Q: The target is a tail assembly chaperone from Alphaproteobacteria, possibly one domain of it: MKFILTDIDRYWWPVVVRVPDPERAGRYLEQELEVFFEPESQDEAIARLEKSETLKTAREQIEHERQQLTDVVKGWRGVEDDDGNPFTFTADNFKRAINKSWFRQALYRAYRESLSGEEARLGN
The binder is a 74-residue minibinder, and this starting design is the first reference: SEREALKRELRALMKEFPGPEFLILRFAIPQALVELAEIEEADDEVPETLEELLAEIRELARRAREERRRRRAQ
What does the binding site look like?

A: It is mostly helical. Target Ile46, Leu49 and Leu115 offer greasy surface, Arg66, Arg104 and Arg112 bring positive charge, and Arg18 adds more from a strand. The binder meets them with helices 2 and 3. Everything said here about structure or binding is a computed prediction, not a measurement.

Q: The first candidate carries three changes: Glu35Leu and Glu38Ser on helix 2, and Glu56Leu on helix 3. How does it fare?

A: It is predicted to impair binding, so the reference stays. Before the changes, Glu35 hydrogen-bonds to target Gln105, Glu38 pairs with Arg66 and Arg104, and Glu56 pairs with Arg112. The new complex is not modelled confidently enough to show what replaces them. Losing negative charge beside arginines probably hurts, though the three changes can't be separated.

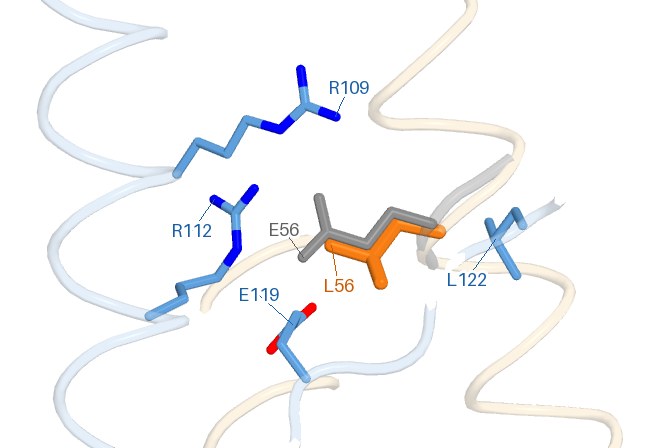
Close-up of Glu56Leu, with the old side chain in gray, the new one in orange and target residues Arg109, Arg112, Glu119 and Leu122 in blue. Here and below, any dashes link polar atoms that lie close in one sampled model; some don't hold up in repeat predictions, and the text doesn't count them.

Q: What about Pro20Ser, Leu23Lys and Phe27Asn together, the first in a loop and the others on helix 2?

A: This candidate too is predicted to impair binding, and the reference is kept. Pro20 sits against target Ile46, Leu23 against Ala45, and Phe27 against Ala45 and Leu49. All three replacements are polar, which likely suits that greasy surface poorly. The new placement is uncertain, and no single change can be blamed.

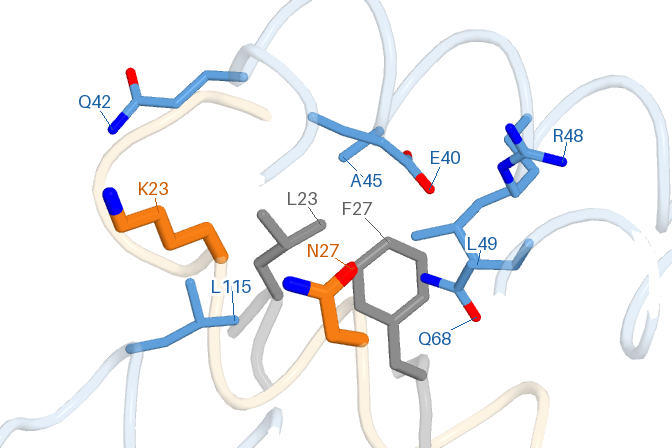
Close-up of Phe27Asn and Leu23Lys, with target residues including Ala45, Leu49 and Leu115 drawn.

Q: Next is a single change on helix 3, Glu52Lys. Does it help?

A: No, it is predicted to impair binding, and the reference is unchanged. Glu52 forms salt bridges with target Arg18 and Arg109. Lysine reverses the charge, so repulsion is the likely reason, although the new complex has no reliable placement in which to see it.

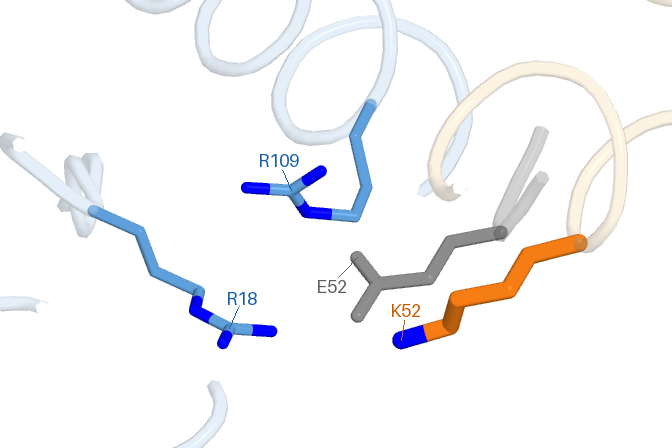
Close-up of Glu52Lys, with target residues Arg18 and Arg109 drawn.

Q: And Leu23Arg with Ala28Gly on helix 2, plus Glu48Met on helix 3?

A: Binding is predicted to be impaired, so none of these is adopted. In the reference, Leu23 rests on target Ala45, Ala28 only grazes Arg112, and Glu48 pairs with Arg18. Methionine cannot keep that salt bridge, which may contribute. The new contacts can't be read with confidence, and the three effects remain tangled.

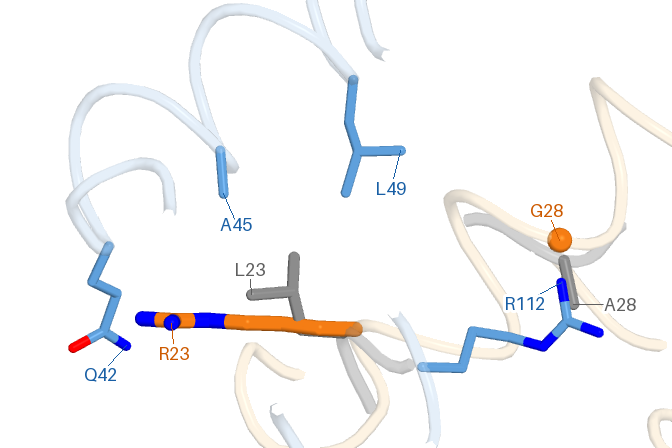
Close-up of Leu23Arg and Ala28Gly, laid onto the earlier design's pose, with target residues Gln42, Ala45, Leu49 and Arg112 drawn.

Q: The next candidate has one change, Glu35Gln on helix 2. What happens?

A: It is predicted to improve binding by a large margin, and it becomes the new reference. Glu35 hydrogen-bonds to target Gln105; Gln35 instead lies against that same residue. An uncharged polar side chain may suit this neighbor better, but the contacts alone don't explain so large a gain.

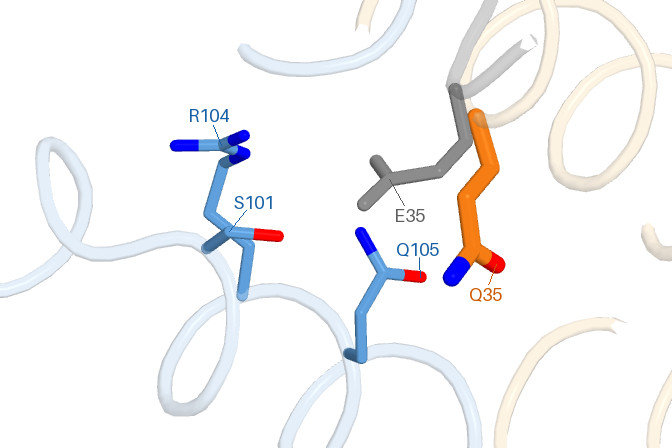
Close-up of Glu35Gln, with target residues Ser101, Arg104 and Gln105 drawn.

Q: On that reference, how do Phe27Met on helix 2 and Leu53Phe on helix 3 do?

A: Together they are predicted to improve binding, and both are carried forward. Phe27 touches target Ala45, Leu49 and Leu115, whereas Met27 touches Tyr111, Arg112 and Leu115. Leu53 makes little contact with Arg112, while Phe53 lies firmly against it. The larger side chain at 53 plausibly helps, but the pair can't be split.

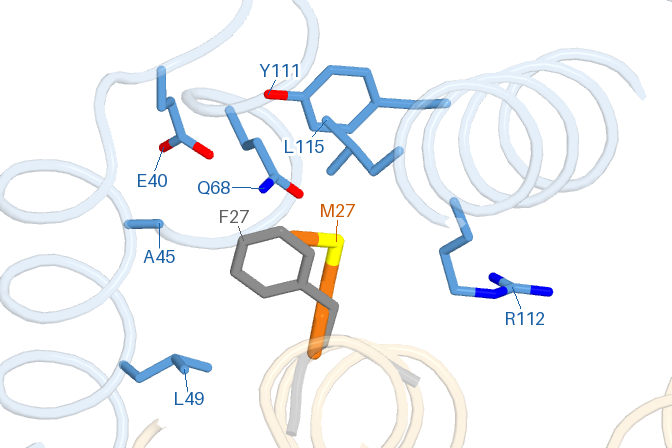
Close-up of Phe27Met, with target residues including Leu49, Tyr111, Arg112 and Leu115 drawn.

Q: What if helix 3 then takes Glu52Arg and Phe53Tyr?

A: That is predicted to impair binding severely, and the reference holds. Glu52 pairs with target Arg18; Arg52 instead sits close to both Arg18 and Arg109, like charge near like. Tyr53 keeps contact with Arg112, adds a hydrogen bond to it and touches Tyr108. Those additions evidently don't compensate, and charge repulsion at 52 is the likelier culprit.

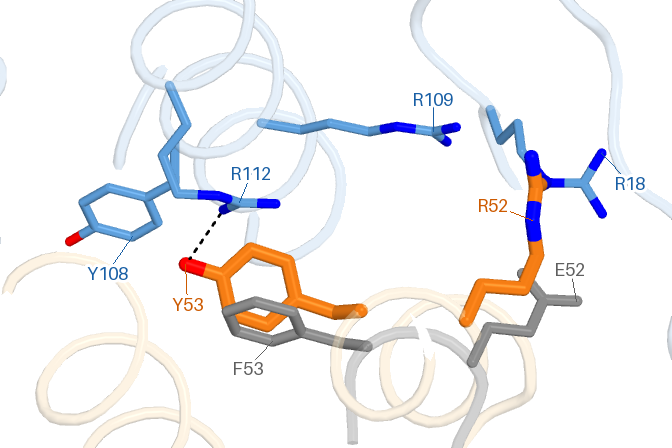
Close-up of Phe53Tyr and Glu52Arg, with target residues Arg18, Tyr108, Arg109 and Arg112 drawn.

Q: Consider Leu23Met and Val34Tyr on helix 2, with Glu56His on helix 3.

A: The prediction is a large loss of binding, so the reference stands. Leu23 touches target Ala45, Val34 nestles among Gln61, Ile62 and Glu65, and Glu56 pairs with Arg112. Tyrosine is much bulkier than valine and may not fit there. With no trustworthy placement for the new side chains, that remains a guess about one change of three.

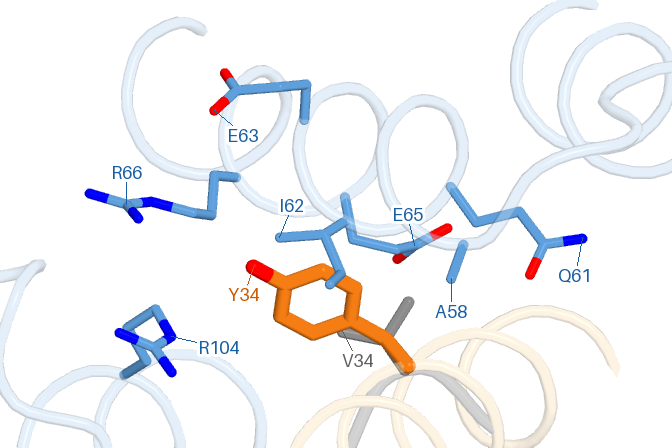
Close-up of Val34Tyr, laid onto the earlier design's pose, with target residues including Gln61, Ile62, Glu65 and Arg104 drawn.

Q: Would Val34Arg do better, paired with Ile24Leu, also on helix 2?

A: This pair is also predicted to impair binding greatly, and it is set aside. Arg34 retains Val34's contacts with target Gln61, Ile62 and Glu65 and gains a salt bridge to Glu65. Leu24 still meets Leu115 and adds Ser116. Elsewhere, however, Met27 loses Arg112 and Leu115, and Gln31 loses its hydrogen bond to Gln68. Those losses may outweigh the local gains.

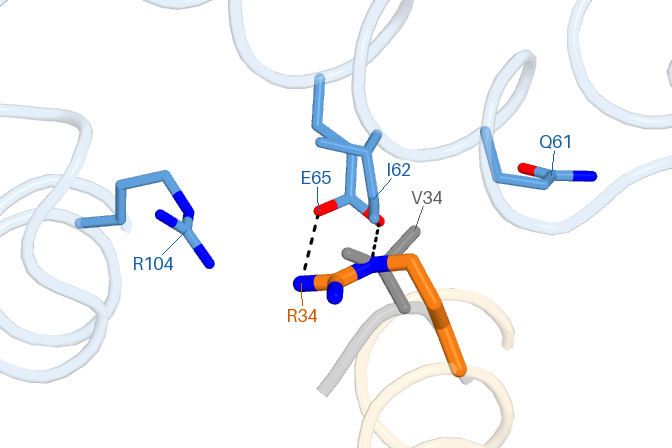
Close-up of Val34Arg, with target residues Gln61, Ile62, Glu65 and Arg104 drawn.

Q: What does Arg71Lys, near the end of helix 3, do?

A: Predicted binding is essentially unchanged, and the reference is retained. Neither Arg71 nor Lys71 holds a lasting contact with the target, and the positive charge is preserved, so a neutral result is unsurprising. The one contact lost is elsewhere, between the binder's Arg26 and target Leu49.

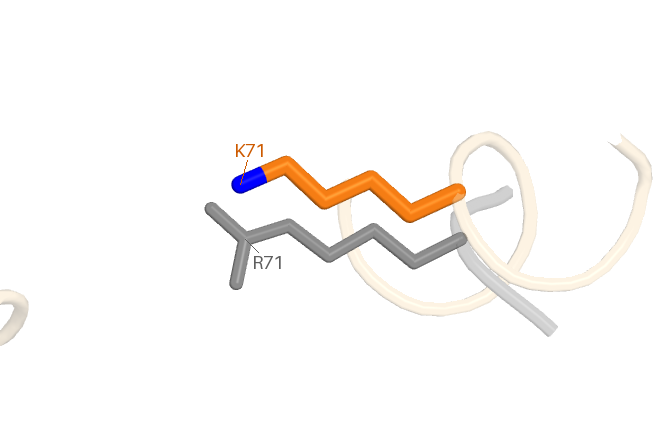
Close-up of Arg71Lys, with no target residue close enough to be drawn.

Q: Now Ile24Val and Gln35Glu on helix 2, the second restoring the original residue. What is predicted?

A: A severe impairment of binding, so the reference keeps Ile24 and Gln35. Ile24 rests on target Leu115, while the smaller Val24 touches Arg112 instead. Gln35 both touches and hydrogen-bonds to Gln105; Glu35 keeps the touch and gains a salt bridge to Arg104. That extra pairing doesn't rescue the candidate, perhaps because the greasy contact with Leu115 is gone, but the two changes are not separated.

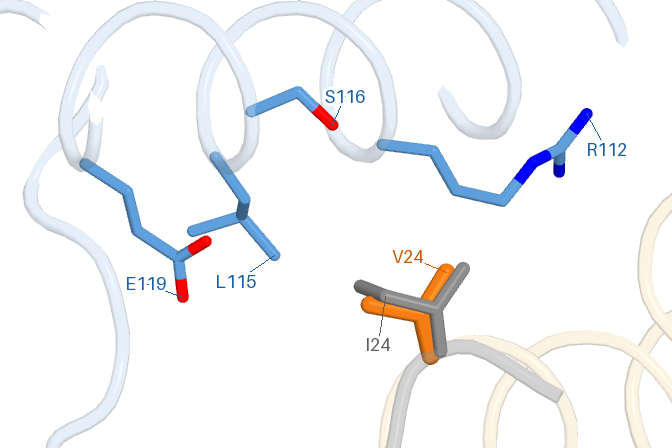
Close-up of Ile24Val, with target residues Arg112, Leu115, Ser116 and Glu119 drawn.

Q: How does Met27His fare alone?

A: It is predicted to impair binding strongly, and Met27 remains. The methionine lies against target Tyr111, Arg112 and Leu115. Histidine gives up all three, touching and hydrogen-bonding to Gln68 instead. A more polar side chain probably can't replace methionine's greasy contact here.

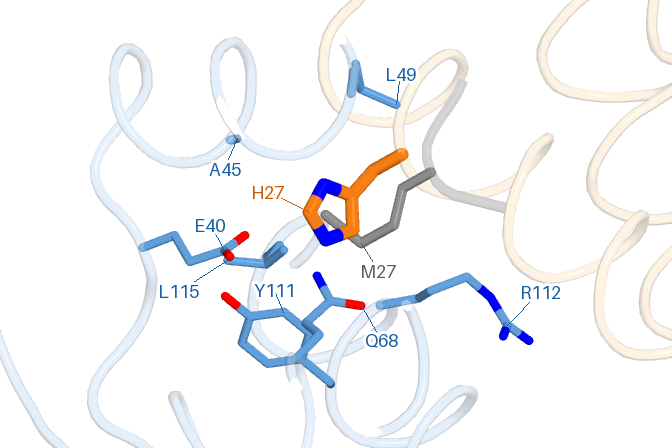
Close-up of Met27His, with target residues including Gln68, Tyr111, Arg112 and Leu115 drawn.

Q: And Ile24Arg, on its own?

A: Binding is again predicted to suffer badly, so the reference is unaltered. Ile24 sits against target Leu115; Arg24 touches Ser116 instead, and Met27 loses Arg112. Putting a charged side chain in place of a greasy one is the probable problem.

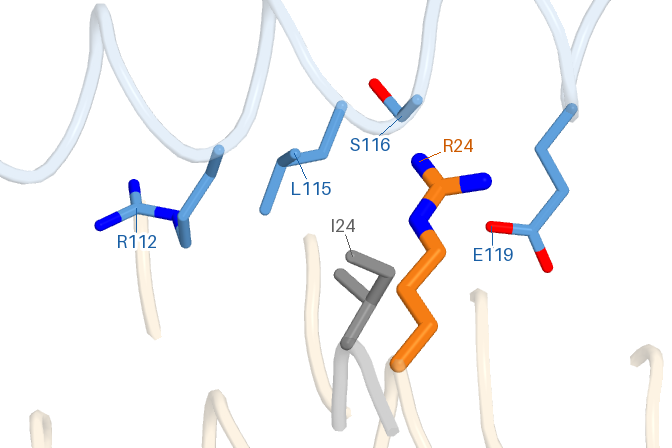
Close-up of Ile24Arg, with target residues Arg112, Leu115, Ser116 and Glu119 drawn.

Q: The same Ile24Arg returns with Gln31Phe on helix 2 and Glu52Asp on helix 3. What is the verdict?

A: The trio is predicted to impair binding greatly, and nothing is adopted. Gln31 hydrogen-bonds to target Gln68 and Arg112 and touches Tyr108, while Glu52 pairs with Arg18. Phenylalanine can't make those side-chain hydrogen bonds. Still, Ile24Arg alone is already predicted to be very harmful, and the new placement is unclear, so the other two changes can't be judged.

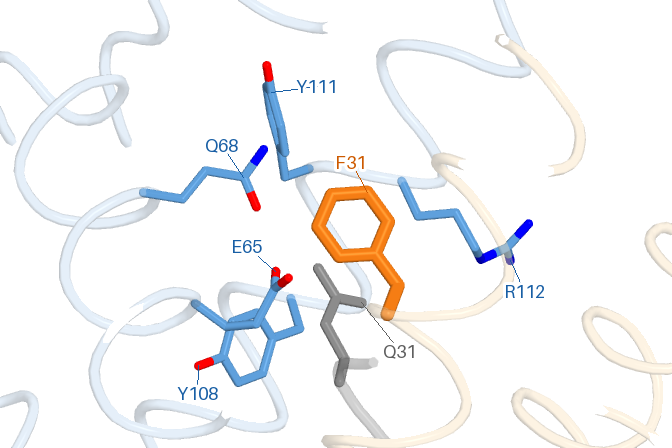
Close-up of Gln31Phe, with target residues Glu65, Gln68, Tyr108, Tyr111 and Arg112 drawn.

Q: What about Met14Ala, on helix 1?

A: It leaves predicted binding about the same, and the reference is kept. Met14 only brushes target Leu49 and Glu53, and Ala14 has no lasting contact, so little is given up directly. Elsewhere, Arg26 loses its salt bridge with Glu53 and Met27 loses Arg112, while Pro30 gains contact with Glu65.

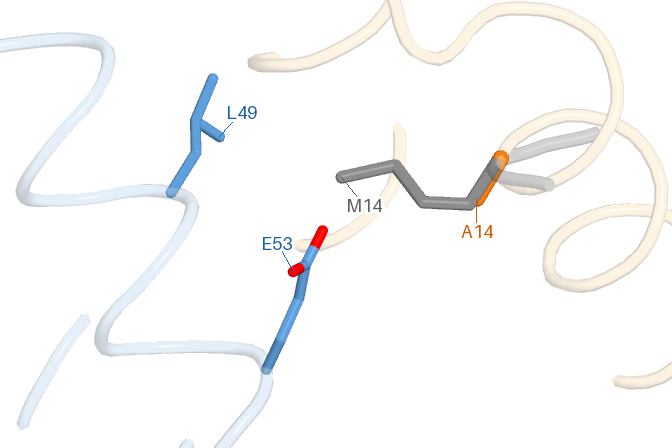
Close-up of Met14Ala, with target residues Leu49 and Glu53 drawn.

Q: Try Met27Phe and Pro30Phe on helix 2 with Phe53Val on helix 3.

A: This candidate is predicted to impair binding severely, so the reference persists. Phe27 meets target Ala45, Leu49 and Leu115 but no longer Tyr111 or Arg112. Phe30 settles on Ser52, where Pro30 has only faint contacts. Val53 loses Phe53's contact with Arg112, perhaps because it is smaller. No one change can be singled out.

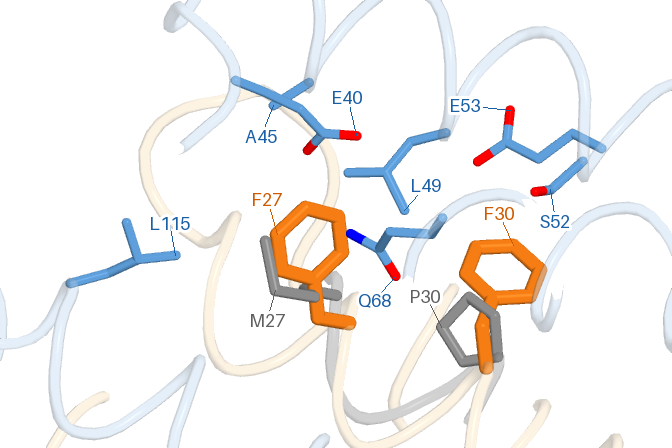
Close-up of Met27Phe and Pro30Phe, with target residues including Ala45, Leu49, Ser52 and Leu115 drawn.

Q: How do Arg26Lys and Leu36Ile on helix 2, with Glu59Arg on helix 3, compare?

A: They are predicted to improve binding, and all three enter the reference. Lys26 keeps Arg26's contact with target Leu49 but not its salt bridge to Glu53. Positions 36 and 59 have no lasting target contact before or after. Elsewhere, the binder's Glu41 gains a salt bridge with the target's own Arg59, and Pro30 gains Glu65, while Met27 loses Arg112. The contacts don't settle which change matters.

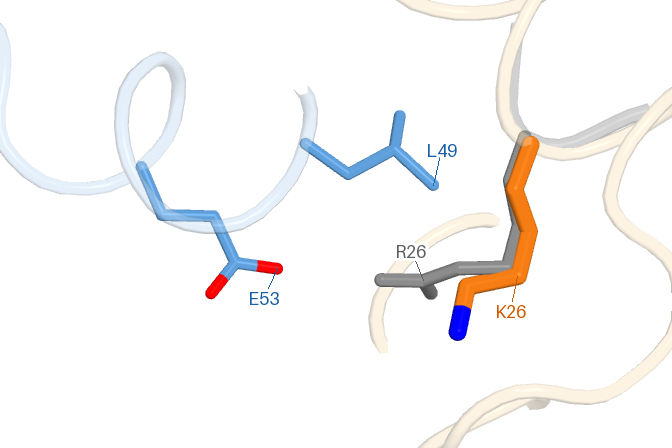
Close-up of Arg26Lys, with target residues Leu49 and Glu53 drawn.

Q: Which design is best overall?

A: It is this latest reference, with Lys26, Met27, Gln35, Ile36, Phe53 and Arg59, and its predicted binding is far better than the start's: SEREALKRELRALMKEFPGPEFLILKMAIPQALVQIAEIEEADDEVPETLEEFLAEIRRLARRAREERRRRRAQ

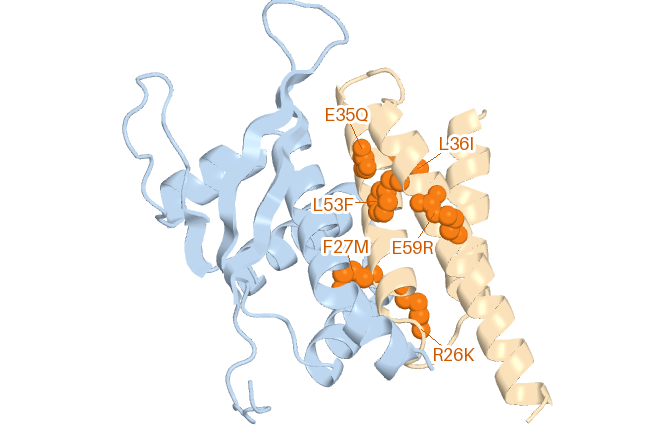
The whole final complex, with the target in pale blue, the binder in pale orange and the side chains that differ from the start as orange spheres.

Q: So what does this target want from a binder?

A: The predictions favor a greasy stripe on helix 2. Ile24 and Met27 meet target Leu115, and the single changes Ile24Arg and Met27His are both strongly unfavorable. Leu23 and Val34 also look worth keeping, though their replacements were only tried in company. Position 35 favors neutral, polar glutamine beside Gln105.

On helix 3, the predictions favor a negative charge at 52 facing Arg18; lysine there is unfavorable by itself, and arginine is in a pair. Phe53 suits Arg112, with the doubt that its changes were always combined. Glu38 and Glu56 pair with target arginines and seem best left acidic, again on combined evidence. Gln31's hydrogen bonds to Gln68 and Arg112 also argue for keeping it.

Avoid placing positive charge near Arg18 and Arg109, or polar groups against Leu115. An added hydrogen bond or salt bridge is no guarantee: several candidates gain one and are still predicted to bind worse. Positions 14 and 71 appear tolerant of the single changes tried.